The target was a uracil-DNA glycosylase-like domain-containing protein from the Patescibacteria group.

Target sequence: MNKLLKLRDKIINEFYVKDWREVWFFPQFKNIKGVEKVKGYLGTDPIVFLSINPSYGSYPSPADIFYYENLQQQGFANAHLTDLFKVKIKNDEVDETLANKSELARAIKLLNEELEIIKPKLVVAVGKRHKKLYESVIGNKYPVYLIPHYSQRYNDNTKQKQFRSALRAVKVKYEKL

Starting antibody Fv, numbered sequentially along each chain: VH: QVQLVQSGAEVKKPGSSVKVSCKASGGSFRNLIVSWVRQAPGQGLEWMGWIFLSSGQSNYAQKFQGRVIITADESSNTAYMELNSLKSEDTAVYYCAKLKVVRTSDEPGGFAFYIQIWGQGTMVTVSS VL: DIVLTQTPLSLPVSLGDQASISCRSSQSLLYSDGNSYLHWYLQKPGQSPKLLIYKASNRASGVPDRFSGSGSGTDFTLKISRVEAEDLGVYFCSQGTSDGPITFGAGTKLELK

The structures and binding effects here, however plausible, were all computed rather than measured.

## Heavy-chain 33, 100 and 101

Introducing heavy-chain Ile33Lys/Lys100His/Val101Glu sharply lowered predicted affinity, and the complex could not be modelled reliably. Originally, Ile33 grazed the target's Glu96, Lys100 formed a salt bridge with it, and Val101 packed against it and Asp95. Trading a positive charge for a negative one beside these acids probably hurt, though we could not single out a substitution. The starting design stayed the parent, meaning the best so far, which only an improvement could replace.

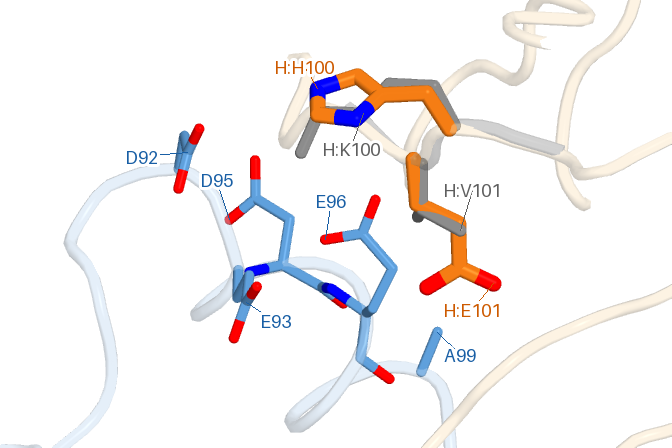
Heavy-chain Val101Glu/Lys100His overlaid on the parent's pose near the target's Asp92, Asp95 and Glu96, with old side chains gray, new ones orange and target residues blue. The close-ups each come from a single predicted structure, whose polar contacts are dashed; the text follows the consensus of the predictions, so the two can differ.

## Heavy-chain 111

With heavy-chain Phe111Ile, the binder was expected to bind far less tightly. This CDR-H3 phenylalanine had rested on the target's Leu98 and Ala99, and isoleucine gave no dependable pose. Being hydrophobic was apparently not enough; the patch seemed to need the broad ring.

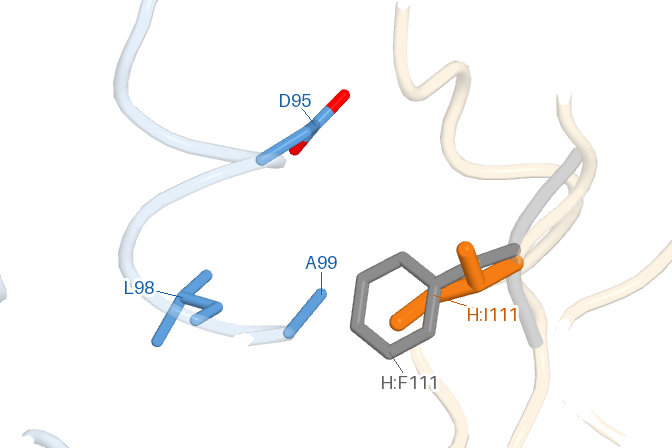
Heavy-chain Phe111Ile beside the target's Asp95, Leu98 and Ala99.

## Heavy-chain 102

When heavy-chain Val102Tyr was applied, predicted binding went down. Valine and tyrosine both merely brushed the target's Asp95, so the contacts did not explain the loss.

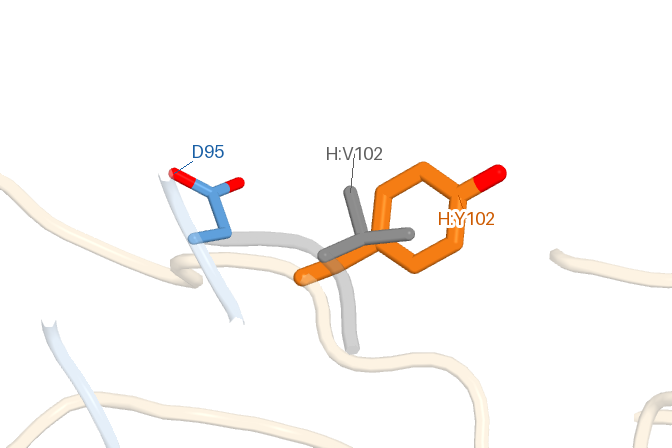
Heavy-chain Val102Tyr beside the target's Asp95.

## Heavy-chain 103

Consider heavy-chain Arg103Thr. Relative to the parent, computed affinity was lowered. Arginine had packed on the target's Asp95 and hydrogen-bonded to His130, although it sat close to the like-charged Arg129. Threonine kept the backbone hydrogen bond to Asp95 and added another bond there, but no longer reached His130. That reach may have mattered more than relieving the repulsion.

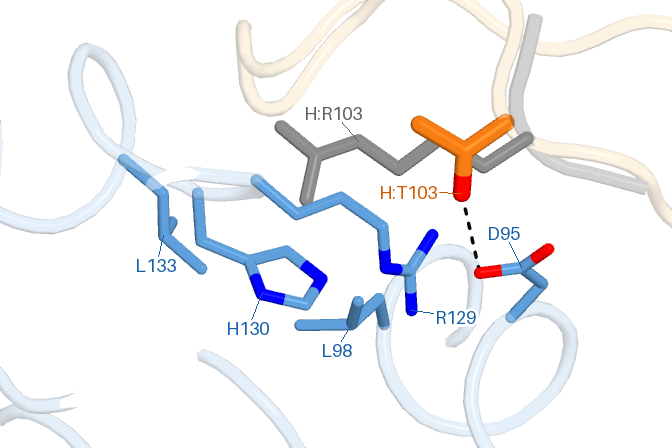
Heavy-chain Arg103Thr among the target's Asp95, Arg129 and His130.

## Heavy-chain 99, 103 and 106

Against the parent, the heavy-chain Leu99Thr/Arg103Glu/Asp106Asn variant lost heavily on predicted affinity. Leu99 had skimmed the target's Glu96, Arg103 had linked Asp95 and His130, and Asp106 had lain against Lys132. Glutamate might have been repelled by Asp95, but without a trustworthy pose the cause stayed open.

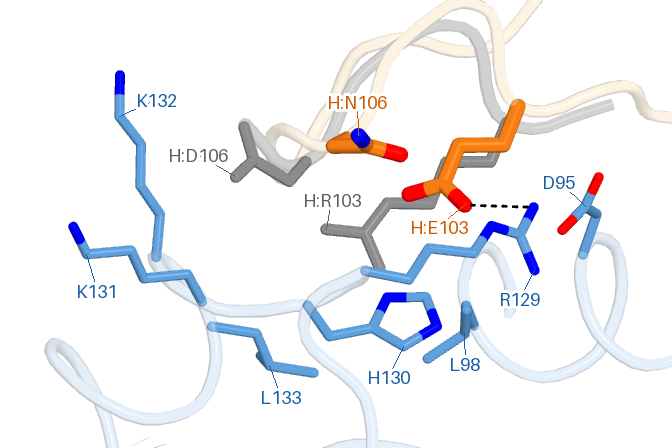
Heavy-chain Arg103Glu/Asp106Asn near the target's Asp95, His130 and Lys132.

## Heavy-chain 30

Introducing heavy-chain Arg30Ala reduced modelled affinity. This CDR-H1 arginine had only lightly touched the target's Glu103, and alanine made no lasting contact. Elsewhere, hydrogen bonds to the target's Asn100 and His130 vanished while others formed to Ser102. Arginine perhaps helped position the binder through its long, positive side chain.

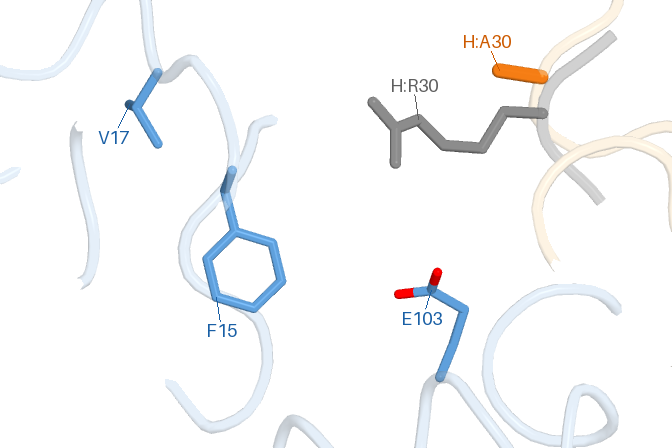
Heavy-chain Arg30Ala near the target's Phe15, Val17 and Glu103.

## Heavy-chain 52, 55 and 99

With heavy-chain Phe52Tyr/Ser55Asn/Leu99Arg, binding was expected to be much weaker. In CDR-H2, Phe52 had packed on the target's Ala99 and Asn100, and Ser55 had grazed Asn100 and Ser102; in CDR-H3, Leu99 had sat at the edge of Glu96. All three grew larger, so crowding was plausible, but no reliable structure emerged to show it.

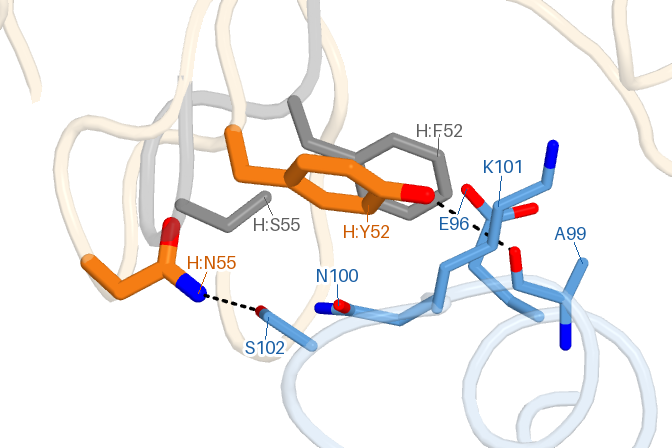
Heavy-chain Phe52Tyr/Ser55Asn beside the target's Ala99, Asn100 and Ser102.

## Heavy-chain 101

When heavy-chain Val101Thr was applied, computed binding fell. Threonine preserved valine's packing on the target's Asp95 and Glu96 and its backbone hydrogen bond to Glu96, and the binder even gained contacts elsewhere. The contacts thus offered no explanation, though burying a hydroxyl in place of a methyl can be costly.

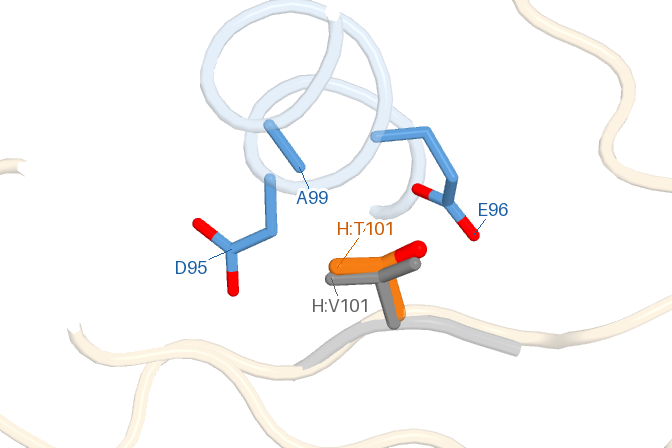
Heavy-chain Val101Thr against the target's Asp95, Glu96 and Ala99.

## Heavy-chain 52, 101 and 107

Consider heavy-chain Phe52Asn/Val101Met/Glu107Pro. Predicted affinity dropped far below the parent's, and the pose became uncertain. The variant removed the ring on the target's Ala99 and Asn100, lengthened the side chain against Asp95 and Glu96, and took away a salt-bridge partner of Lys132. Any of these could have been responsible.

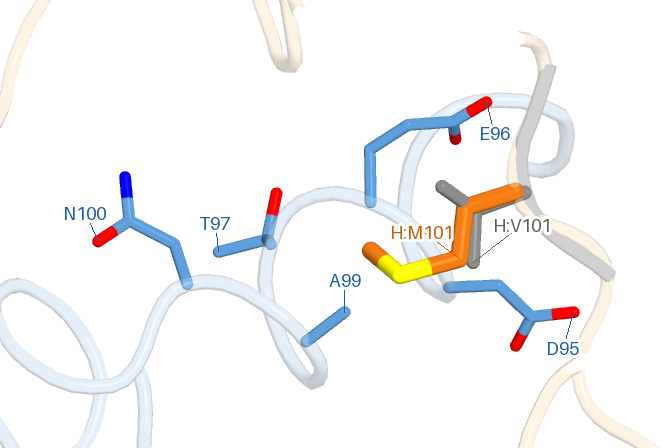
Heavy-chain Val101Met overlaid on the parent's pose near the target's Asp95, Glu96 and Ala99.

## Heavy-chain 100

Against the parent, the heavy-chain Lys100Asn variant lost on computed affinity. Lysine had paired with the target's Glu96 and hydrogen-bonded to the backbone of Asp92. Short, neutral asparagine held no steady contact, and heavy-chain Val101 also lost its backbone bond to Glu96. This acidic pocket seemed to call for length and positive charge.

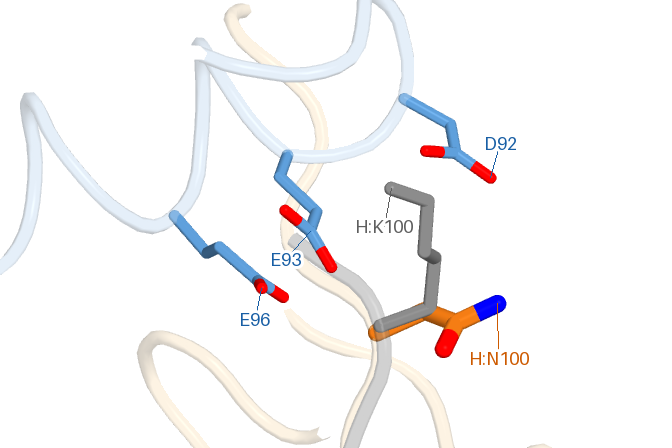
Heavy-chain Lys100Asn near the target's Asp92, Glu93 and Glu96.

## Heavy-chain 106, 107 and 108

Introducing heavy-chain Asp106Gln/Glu107Trp/Pro108Tyr greatly lowered predicted affinity. All three original residues had touched the target's Lys132, with Glu107 forming a salt bridge. The variant could not be placed with confidence, possibly because it lost both negative charges while adding bulky rings.

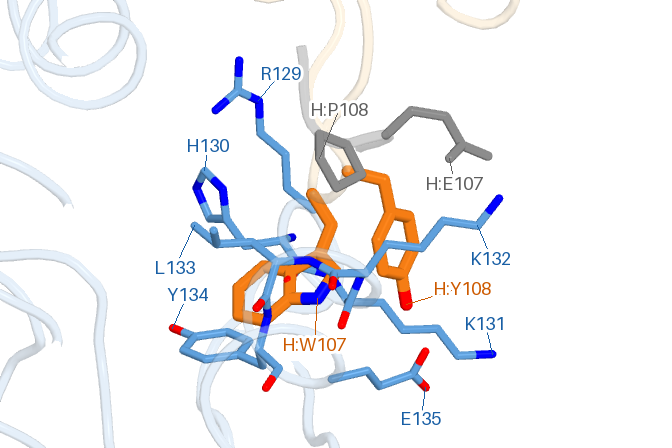
Heavy-chain Pro108Tyr/Glu107Trp overlaid on the parent's pose near the target's Lys131, Lys132 and Leu133.

## Heavy-chain 28

With heavy-chain Ser28His, the binder was expected to bind more tightly, and this variant became the parent. Serine had brushed the target's Glu93, and histidine brushed both Glu93 and Lys90. Some packing on the target's Asp95, Glu96 and Thr97 was actually lost, so the contacts did not account for the gain.

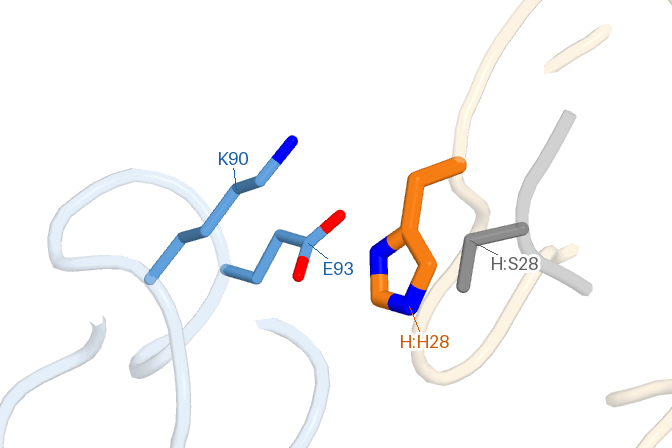
Heavy-chain Ser28His near the target's Lys90 and Glu93.

## Heavy-chain 29 and 103

When heavy-chain Phe29His/Arg103Tyr was applied, predicted binding went up, and we had a new parent. His29 hydrogen-bonded to the target's Glu93, which phenylalanine had only skimmed. Tyr103 kept the backbone bond to Asp95, added one to Arg129, packed on Arg129 and His130, and hydrogen-bonded to the backbone of Leu133. A neutral ring plausibly suited this basic spot better than arginine, though we could not divide the credit between the substitutions.

The loop's other contacts shifted too: heavy-chain Ser105 and Pro108 engaged the target's Arg129 and Ser136, respectively, while Glu107 lost its salt bridge to Lys132.

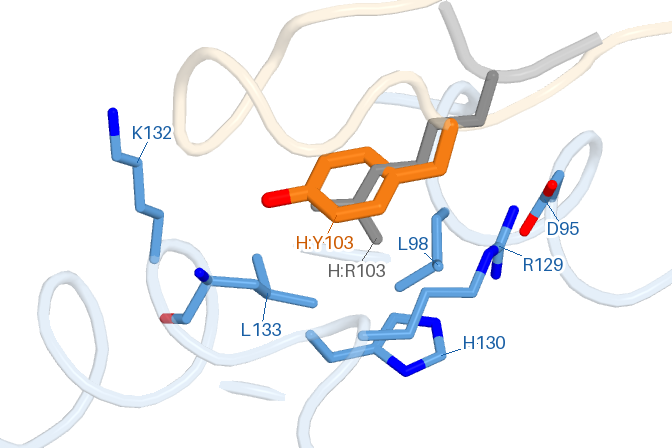
Heavy-chain Arg103Tyr among the target's Asp95, Arg129, His130 and Leu133.

## Heavy-chain 33

Consider heavy-chain Ile33Val. Modelled affinity was about unchanged, and the parent kept isoleucine. Both side chains hardly touched the target's Glu96, so one methyl group apparently mattered little.

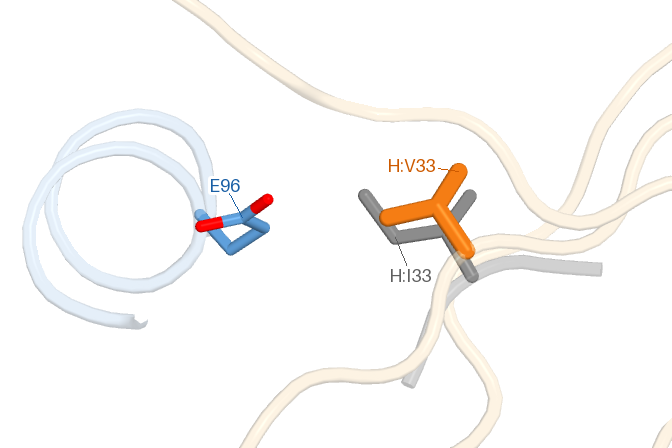
Heavy-chain Ile33Val near the target's Glu96.

## Heavy-chain 30 and 103

Against the parent, the heavy-chain Arg30Lys/Tyr103Lys variant lost on predicted affinity. By now, Arg30 packed on the target's Ile89 and formed a salt bridge with Glu103. Lys30 kept the bridge, but lost the packing and sat near the target's positive Arg106. Lys103 retained only the backbone bond to Asp95, giving up tyrosine's hold on Arg129, His130 and Leu133. Either substitution could have contributed, and the return of heavy-chain Glu107's salt bridge to the target's Lys132 evidently did not compensate.

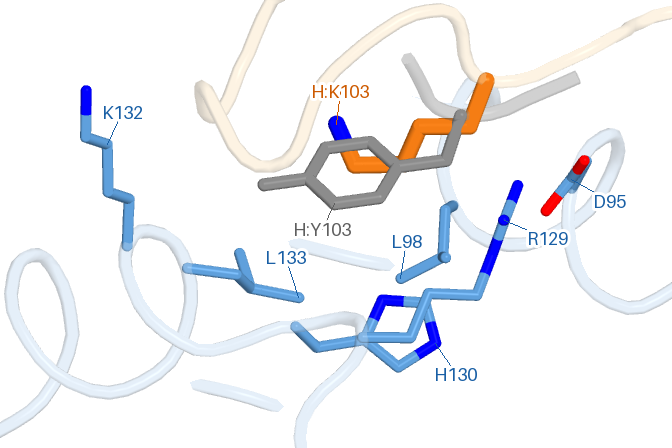
Heavy-chain Tyr103Lys among the target's Asp95, Arg129, His130 and Leu133.

## Heavy-chain 101

Introducing heavy-chain Val101Lys cut computed affinity steeply and left no credible pose. Valine had nestled against the target's Asp95 and Glu96, so a positive charge might have looked attractive. Together with the threonine result, this suggested a snug site suited to a compact, nonpolar side chain.

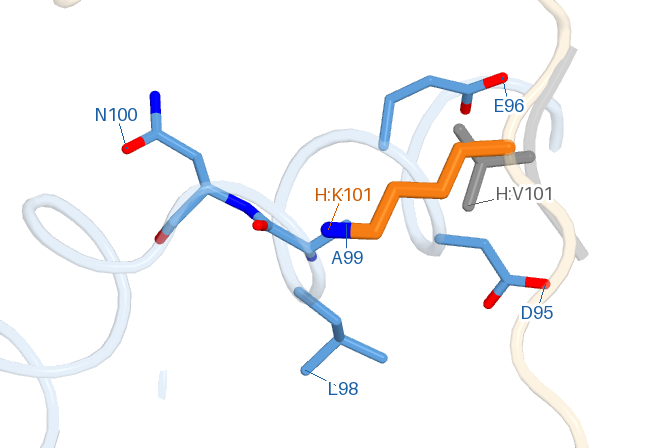
Heavy-chain Val101Lys overlaid on the parent's pose near the target's Asp95, Glu96 and Ala99.

## Heavy-chain 106 and 108, light-chain 98

With heavy-chain Asp106Glu/Pro108Thr and light-chain Ser98Leu, the binder was expected to bind more tightly, and all three were kept. Pro108 had packed on the target's Lys132 and Ser136, whereas threonine hydrogen-bonded to Ser136. Glu106 lost aspartate's backbone bond to Lys132 and only grazed Lys132 and Leu133. In CDR-L3, Leu98 just reached the target's Ala99 and Lys101, where serine had made no lasting contact. The new hydrogen bond may have helped, but no variant isolated it.

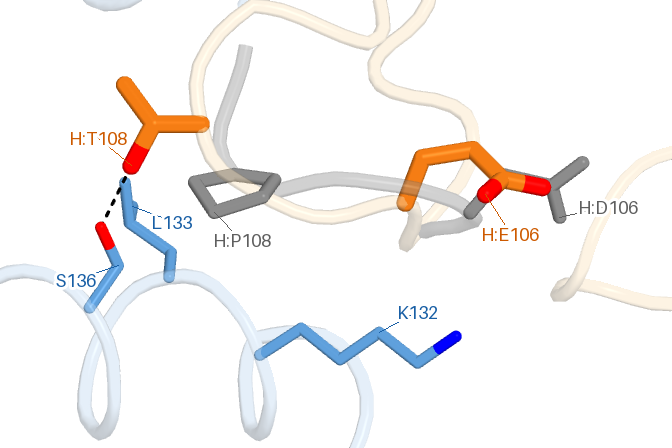
Heavy-chain Pro108Thr/Asp106Glu beside the target's Lys132, Leu133 and Ser136.

## What the predictions favored

The best design carried heavy-chain Ser28His/Phe29His/Arg103Tyr/Asp106Glu/Pro108Thr and light-chain Ser98Leu. It had a confidently modelled interface and was predicted to bind far better than the starting design.

Final sequence: VH: QVQLVQSGAEVKKPGSSVKVSCKASGGHHRNLIVSWVRQAPGQGLEWMGWIFLSSGQSNYAQKFQGRVIITADESSNTAYMELNSLKSEDTAVYYCAKLKVVYTSEETGGFAFYIQIWGQGTMVTVSS VL: DIVLTQTPLSLPVSLGDQASISCRSSQSLLYSDGNSYLHWYLQKPGQSPKLLIYKASNRASGVPDRFSGSGSGTDFTLKISRVEAEDLGVYFCSQGTLDGPITFGAGTKLELK

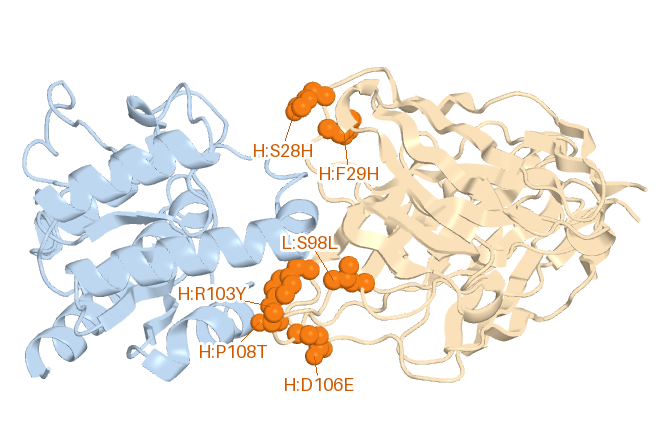
The final complex, with the target pale blue, the binder pale orange and side chains that differ from the start as orange spheres.

So what did this target want? Along its stretch from Asp92 to Glu103, the predictions favored a long positive side chain at heavy-chain 100 to pair with Glu96, a compact nonpolar valine at 101, and an aromatic ring at 111 over Leu98 and Ala99. Heavy-chain Arg30 faced the target's Glu103, while Asn31, Phe52, Ser54 and Gln57 held the surface around its Asn100, though those four were never tested singly. Histidine was favored at heavy-chain 28, for unclear reasons.

From the target's Arg129 to Ser136, the predictions favored a neutral aromatic with a hydroxyl at heavy-chain 103 and a small hydrogen-bonding residue at 108. Both arrived with other substitutions, as did heavy-chain His29, so their individual value stayed uncertain.

The predictions argued against shortening heavy-chain 30, 100 or 103, putting polar or long side chains at 101, placing tyrosine at 102, removing the ring at 111, and replacing the acids facing the target's Lys132 while adding bulky rings there.